The target was FlhA from Gammaproteobacteria, a component of the flagellar export apparatus. Its site combined one face of a helix near the start of the chain with neighbouring strands, a short helical turn and a loop.

Target sequence: MPVITLIPELEQILHQTMQASGGESAGIEPGLAERLQTSLSQATQEQELKGEPAVLLTSGVLRSTLAKFVKNTIPSLRVLSYQEIPDEKQIRIVQAVGN

Starting minibinder, 90 residues: SEREEYERKMRKLMRDLERLLRKARREHGSEAPVTKYIAFLIEVLKPAADNKRAVELMLQYYGFMFEILFGKEHPEYARELERIIEDFFS

Folding the sequences together gives this model.
């Protein structure tokens, strides 16, 4: 299964944002939100052009926040946590976004 | 049993990562990128600890990325993290 990841530095920023906001609202800064949407939209489009599924694989702590973030903006991008990957499923990282 | 072995390895993994974090804090401070990375790794692994497959995938990815990000600047930390991860998979 092909997957997109976030570079760890971006994951750290998002994780810190969630902890500061108590997880109730995304609280993602507008500039970061725009950059995140652009990068994920581009990675999603690249997968669609290949005829492959677009899946963002992320840590469990970020999973629901990222799924809500992309639901309206990139509806074809599926978001999964590492905990949601079946034992027998093989993963292929096609891109790490965040630059 | 395999589950009991996993739980032992998982406890050892977390102890070794906490030790590495304390070393990084002492040598580089809490705000250094290498220190923040180790702290982040510990924080994302804790809620995944009951899921062996998730921990395996995370260690492979974050271990690989650690080498890319810090292998030149902090080769001793990269070797130590590699050893910690290898122990888990052994």

All structures and effects on binding described here were computed, and none was checked by experiment.

Initially, the binder's second helix laid Tyr37, Phe40 and Glu43 along the target helix bearing Pro8, Glu11, Gln12 and His15. Its third helix covered target Tyr82 with Ala54, Leu57 and Met58, and made hydrogen bonds through Arg53, Tyr61 and Tyr62. Each binder mutant was compared with the reference, the best design up to that point.

## Mutant 1: positions 40, 43 and 58

Phe40Tyr, Glu43Leu and Met58Phe together came out far behind in the prediction. Leucine could not keep Glu43's hydrogen bond to target His15, and the other mutations enlarged side chains already lying against the target. No reliable pose emerged, so the cause remained open.

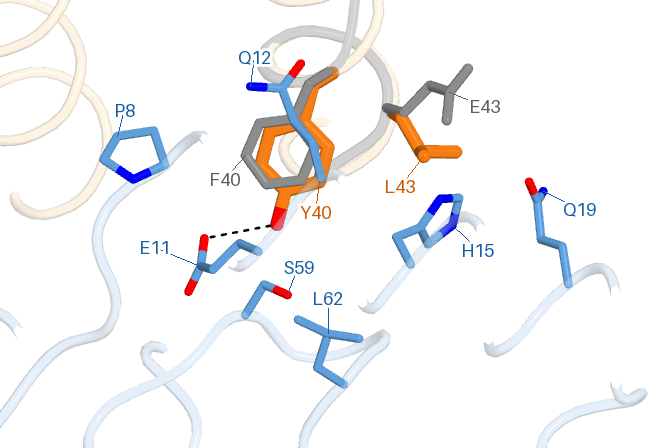
Phe40Tyr and Glu43Leu near target Glu11, Gln12 and His15, with old side chains gray, new ones orange and target residues blue. These views use one predicted model apiece and draw its polar contacts as dashes; the text follows the consensus of the predictions, so the two can differ.

## Mutant 2: positions 36 and 60

Lys36Gln with Gln60Ala fell far behind the reference. Lys36 had grazed target Gln12 and Gln16, whereas Gln36 made a backbone hydrogen bond to that Gln12. Position 60 had no lasting target contact in either form, so the contacts did not explain the loss.

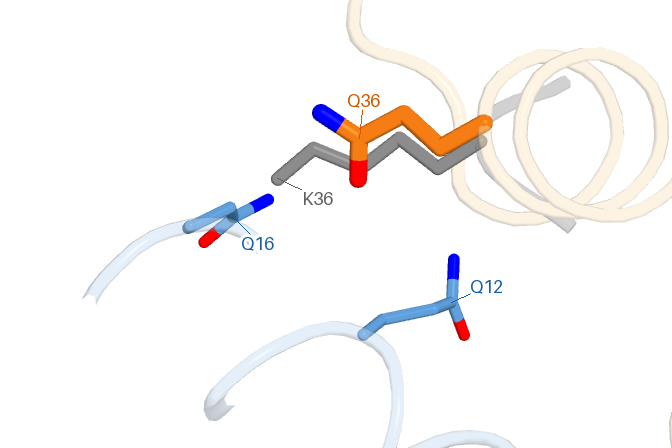
Lys36Gln beside target Gln12 and Gln16.

## Mutant 3: position 58

Met58Gln came out behind in the prediction. Both side chains rested on target Tyr82, but a polar amide probably made a poorer partner for that ring than methionine's hydrophobic thioether.

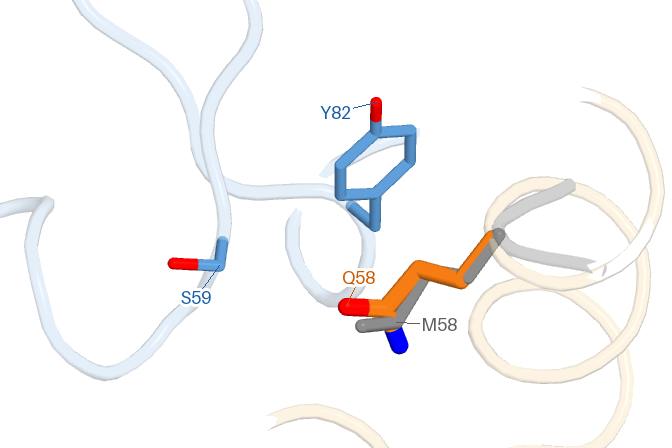
Met58Gln beside target Ser59 and Tyr82.

## Mutant 4: position 36

Lys36Gln alone finished about level with the reference, which was retained. Like lysine, glutamine only brushed target Gln12 and Gln16. This implicated Gln60Ala in mutant 2's loss, perhaps through an effect within the binder.

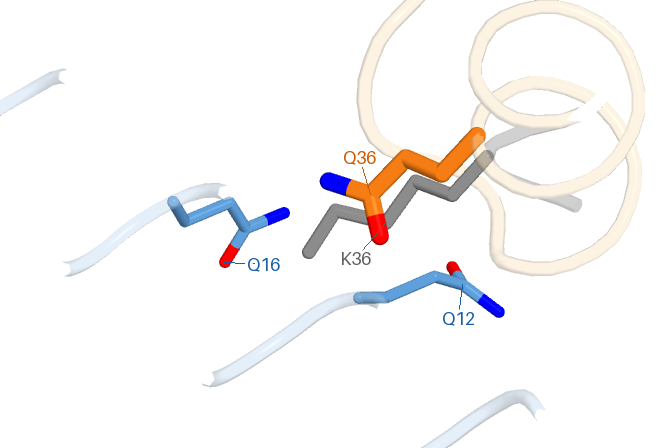
Lys36Gln with target Gln12 and Gln16.

## Mutant 5: positions 53 and 61

The prediction put Arg53Tyr with Tyr61Ile far behind. Tyr53 kept the hydrogen bond to the backbone of target Lys89 and spread along that loop. Ile61, however, gave up hydrogen bonds to target Thr5 and the Leu6 backbone, resting on target Tyr82 and Ile93, while binder Tyr62 shifted from target Pro8 to Tyr82. The lost bonds were a plausible cause, though neither mutation was tested alone.

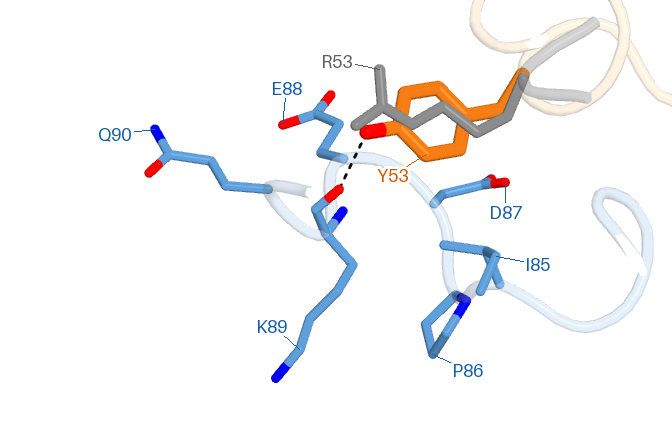
Arg53Tyr along target residues Ile85 to Gln90.

## Mutant 6: positions 48 and 61

Ala48Leu and Tyr61Phe came out far behind, without a dependable pose. Phenylalanine lacked the hydroxyl Tyr61 had offered target Thr5 and Leu6, and leucine may have crowded target Gln83 where alanine had fitted. Either could have been responsible.

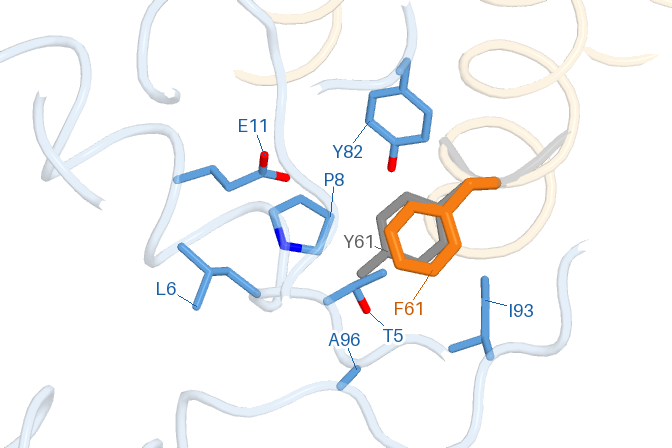
Tyr61Phe, overlaid on the reference pose, near target Thr5, Leu6 and Ile93.

## Mutant 7: positions 43, 44 and 68

Glu43Asp, Val44Ile and Ile68Leu came out ahead in the prediction, and all three were carried forward. The shorter Asp43 still touched target His15 but lost the hydrogen bond, Ile44 brought an extra carbon to the contact with target Ser59, and position 68 still made no steady contact. Binder Tyr62 also gained packing against target Tyr82. A snugger fit may have helped, but no single mutation could be credited.

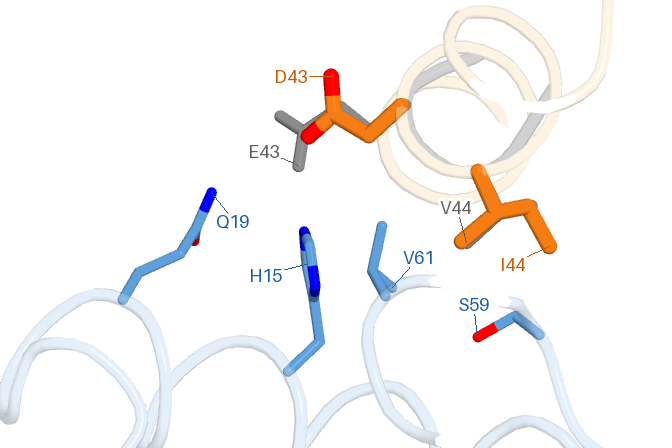
Glu43Asp and Val44Ile near target His15, Gln19, Ser59 and Val61.

## Mutant 8: positions 43, 44 and 73

Asp43Glu, Ile44Val and Glu73Lys left the design behind the new reference. The hydrogen bond to target His15 returned, while binder Tyr62 lost target Tyr82. Position 73 had no steady target contact, so the two reversions seemed the likelier cause, although the charge reversal could have contributed.

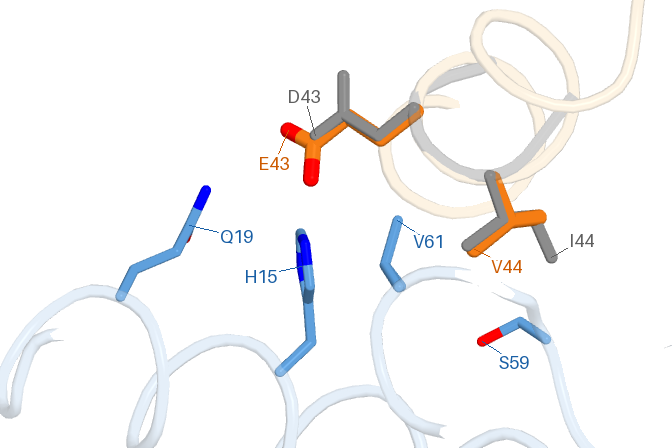
Asp43Glu and Ile44Val near target His15, Gln19, Ser59 and Val61.

## Mutant 9: positions 37, 40 and 61

Tyr37Ile, Phe40Ile and Tyr61Gln landed far behind in the prediction, and the binder could not be placed with confidence. The three rings had covered target Pro8, the surface from Glu11 to His15, and Thr5 with Ile93, respectively. Removing them together probably cost too much packing.

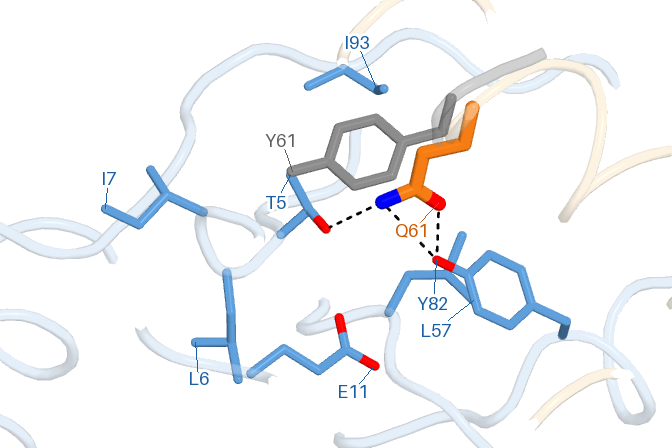
Tyr61Gln near target Thr5, Leu6 and Ile93.

## Mutant 10: position 40

Phe40Tyr by itself came out ahead and became the reference. The ring stayed against target Glu11, Gln12 and His15, while new hydrogen bonds reached target Glu11 and Ser59. The added hydroxyl apparently suited this polar patch, suggesting that mutant 1 had suffered from its other mutations or its different background.

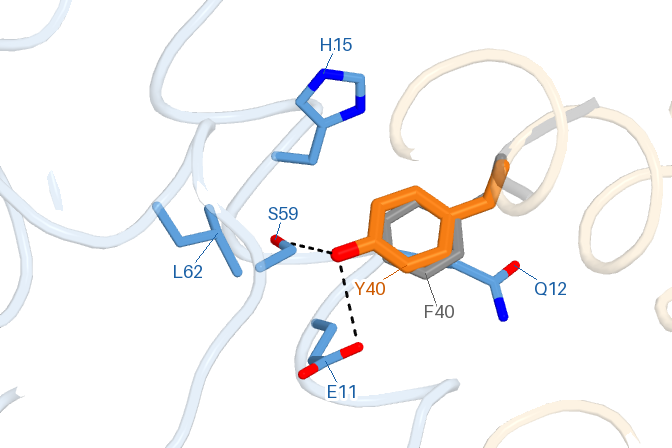
Phe40Tyr among target Glu11, Gln12, His15 and Ser59.

## Mutant 11: positions 40 and 46

With Tyr40Phe and Lys46Ile, the design dropped far behind and had no trustworthy pose. The reversion removed the hydroxyl, but Phe40 had docked well in mutant 7, which differed only at position 46. That pointed to Lys46Ile, although the lysine had no steady target contact to explain it.

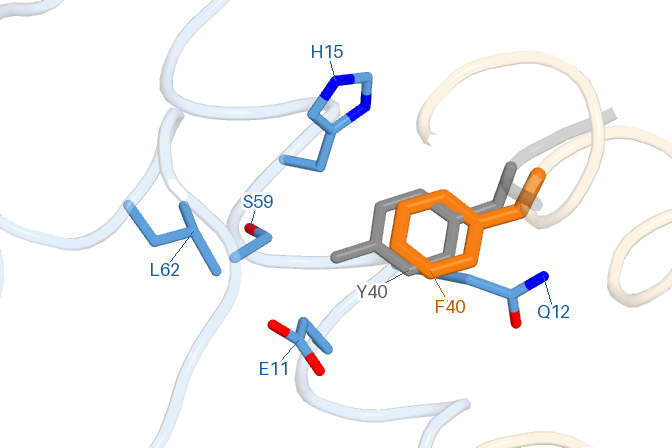
Tyr40Phe near target Glu11, His15 and Ser59.

## Mutant 12: positions 36, 39 and 40

Lys36Gln, Ala39Gln and Tyr40Phe came out behind in the prediction. Position 36 remained marginal, and position 39 made no lasting contact. Phe40 kept its packing but lost the hydrogen bonds to target Glu11 and Ser59, the simplest explanation for the decline.

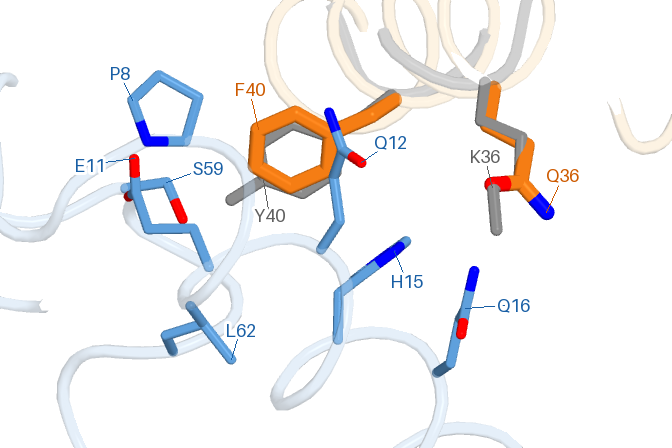
Tyr40Phe and Lys36Gln near target Glu11, Gln12, Gln16 and Ser59.

## Mutant 13: positions 40 and 65

Tyr40Phe paired with Met65Gly moved ahead in the prediction and became the reference. Position 40 again lost its hydrogen bonds, and Gly65 only skimmed target Pro8, where methionine had covered both Ile7 and Pro8. Binder Leu57 also lost target Ile85, but Lys36 now lay against target Gln16 and Asp43 hydrogen bonded to target Gln19.

Because this design differed from mutant 7 only by Met65Gly, the gain over that design belonged to glycine. Although glycine usually destabilizes helices, removing the side chain may have let the binder settle better against the target helix.

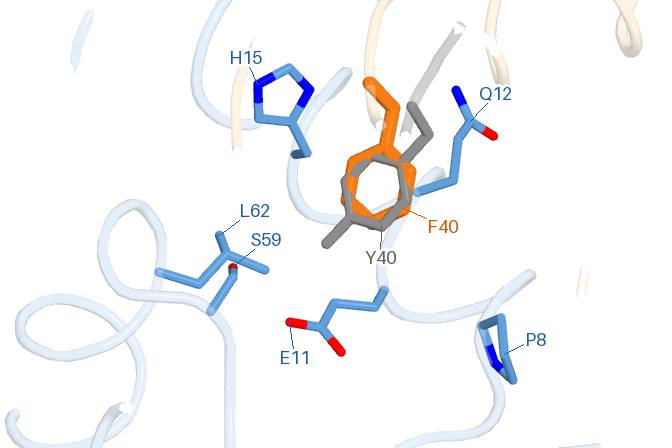
Tyr40Phe near target Pro8, Glu11, His15 and Ser59.

## Mutant 14: positions 44 and 77

Ile44Val with Tyr77Phe came out roughly even and was not kept. Valine touched target Ser59 as isoleucine had, and position 77, on the fourth helix, made no steady contact. Isoleucine's extra carbon seemed dispensable here.

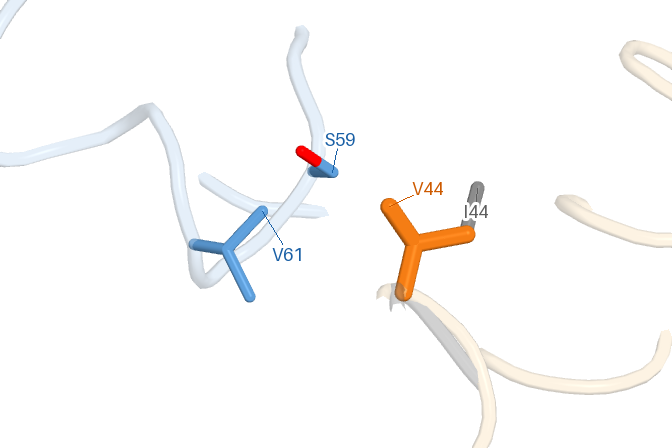
Ile44Val beside target Ser59 and Val61.

## Mutant 15: positions 36, 43 and 53

The prediction placed Lys36Arg, Asp43Leu and Arg53Phe behind the reference. Arg36 traded packing on target Gln16 for a backbone hydrogen bond to target Gln12. Leu43 lost hydrogen bonds to target His15 and Gln19, and Phe53 lay along the target loop without arginine's bonds to the backbone of Pro86, Asp87 and Lys89. Nonpolar contact apparently failed to replace these bonds, though packing also shifted elsewhere.

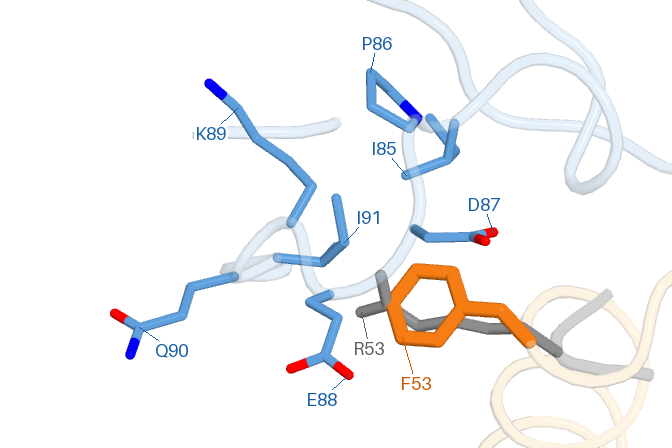
Arg53Phe along target residues Ile85 to Ile91.

## Mutant 16: positions 43, 58 and 69

Asp43Glu, Met58Glu and Leu69Gln came out far behind, with no credible pose. The original side chains had met target His15 and Gln19, Tyr82, and Glu9, respectively. Placing a charge against target Tyr82 was a likely liability, consistent with Met58Gln, but it was not isolated.

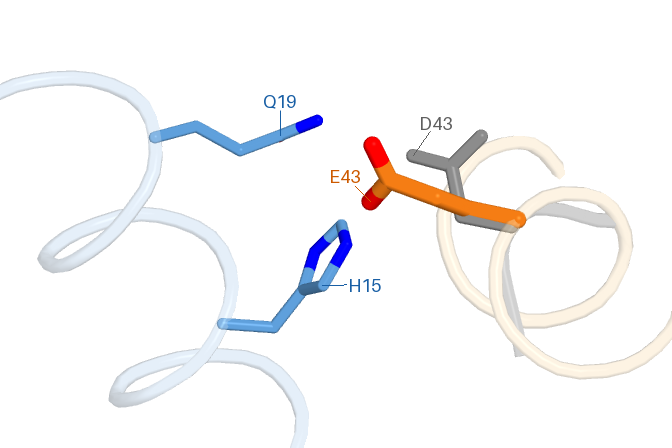
Asp43Glu, overlaid on the reference pose, beside target His15 and Gln19.

## Mutant 17: position 69

Leu69Gln alone was about level in the prediction, leaving the reference unchanged. Glutamine kept the contact with target Glu9, although binder Tyr37 lost target Gln12. This tolerance suggested that mutant 16's loss arose mainly at position 43 or 58.

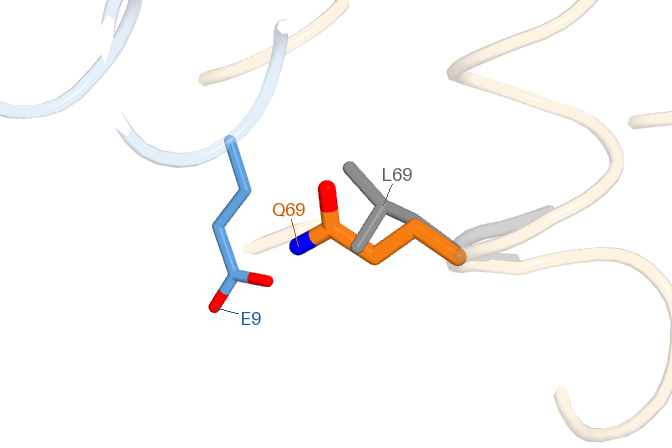
Leu69Gln beside target Glu9.

## The design and its site

Mutant 13 was the best overall, far ahead of the start in the prediction and with a confidently modelled interface. It carried Glu43Asp, Val44Ile, Met65Gly and Ile68Leu.

Final sequence: SEREEYERKMRKLMRDLERLLRKARREHGSEAPVTKYIAFLIDILKPAADNKRAVELMLQYYGFGFELLFGKEHPEYARELERIIEDFFS

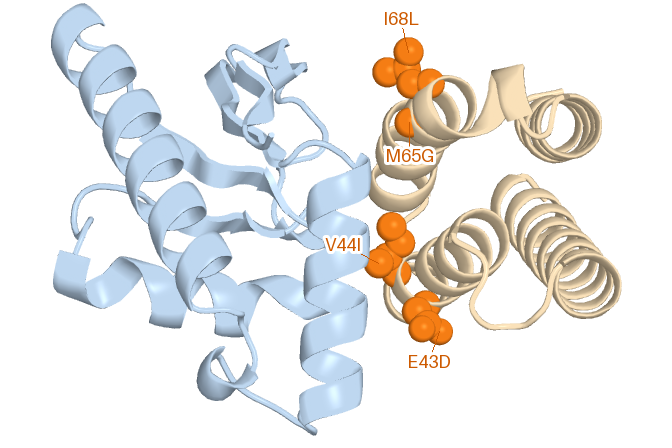
The final complex, with the target pale blue, the binder pale orange and side chains differing from the start as orange spheres.

The predictions favored an aromatic centre: binder Tyr37 and Phe40 against the target helix, Tyr61 hydrogen bonded to target Thr5 and Leu6, and Tyr62 bridging target Glu11 and Tyr82. Tyrosine at 40 and glycine at 65 each helped, but were never combined. Around target Tyr82 and Gln83, the favored designs kept nonpolar Leu57 and Met58 and small Ala48 and Ala54. At the edges they used Asp43 for target His15 and Gln19, and Arg53 for the target loop's backbone. Binder position 44 appeared to accept valine or isoleucine, and positions 36 and 69 tolerated glutamine.

The predictions argued against a polar side chain at binder position 58 and, on evidence from combined mutations, against replacing Tyr61, stripping the aromatic rings or making positions 43 and 53 hydrophobic. Gln60Ala and Lys46Ile also looked costly, so a position without steady target contact was not necessarily free to change.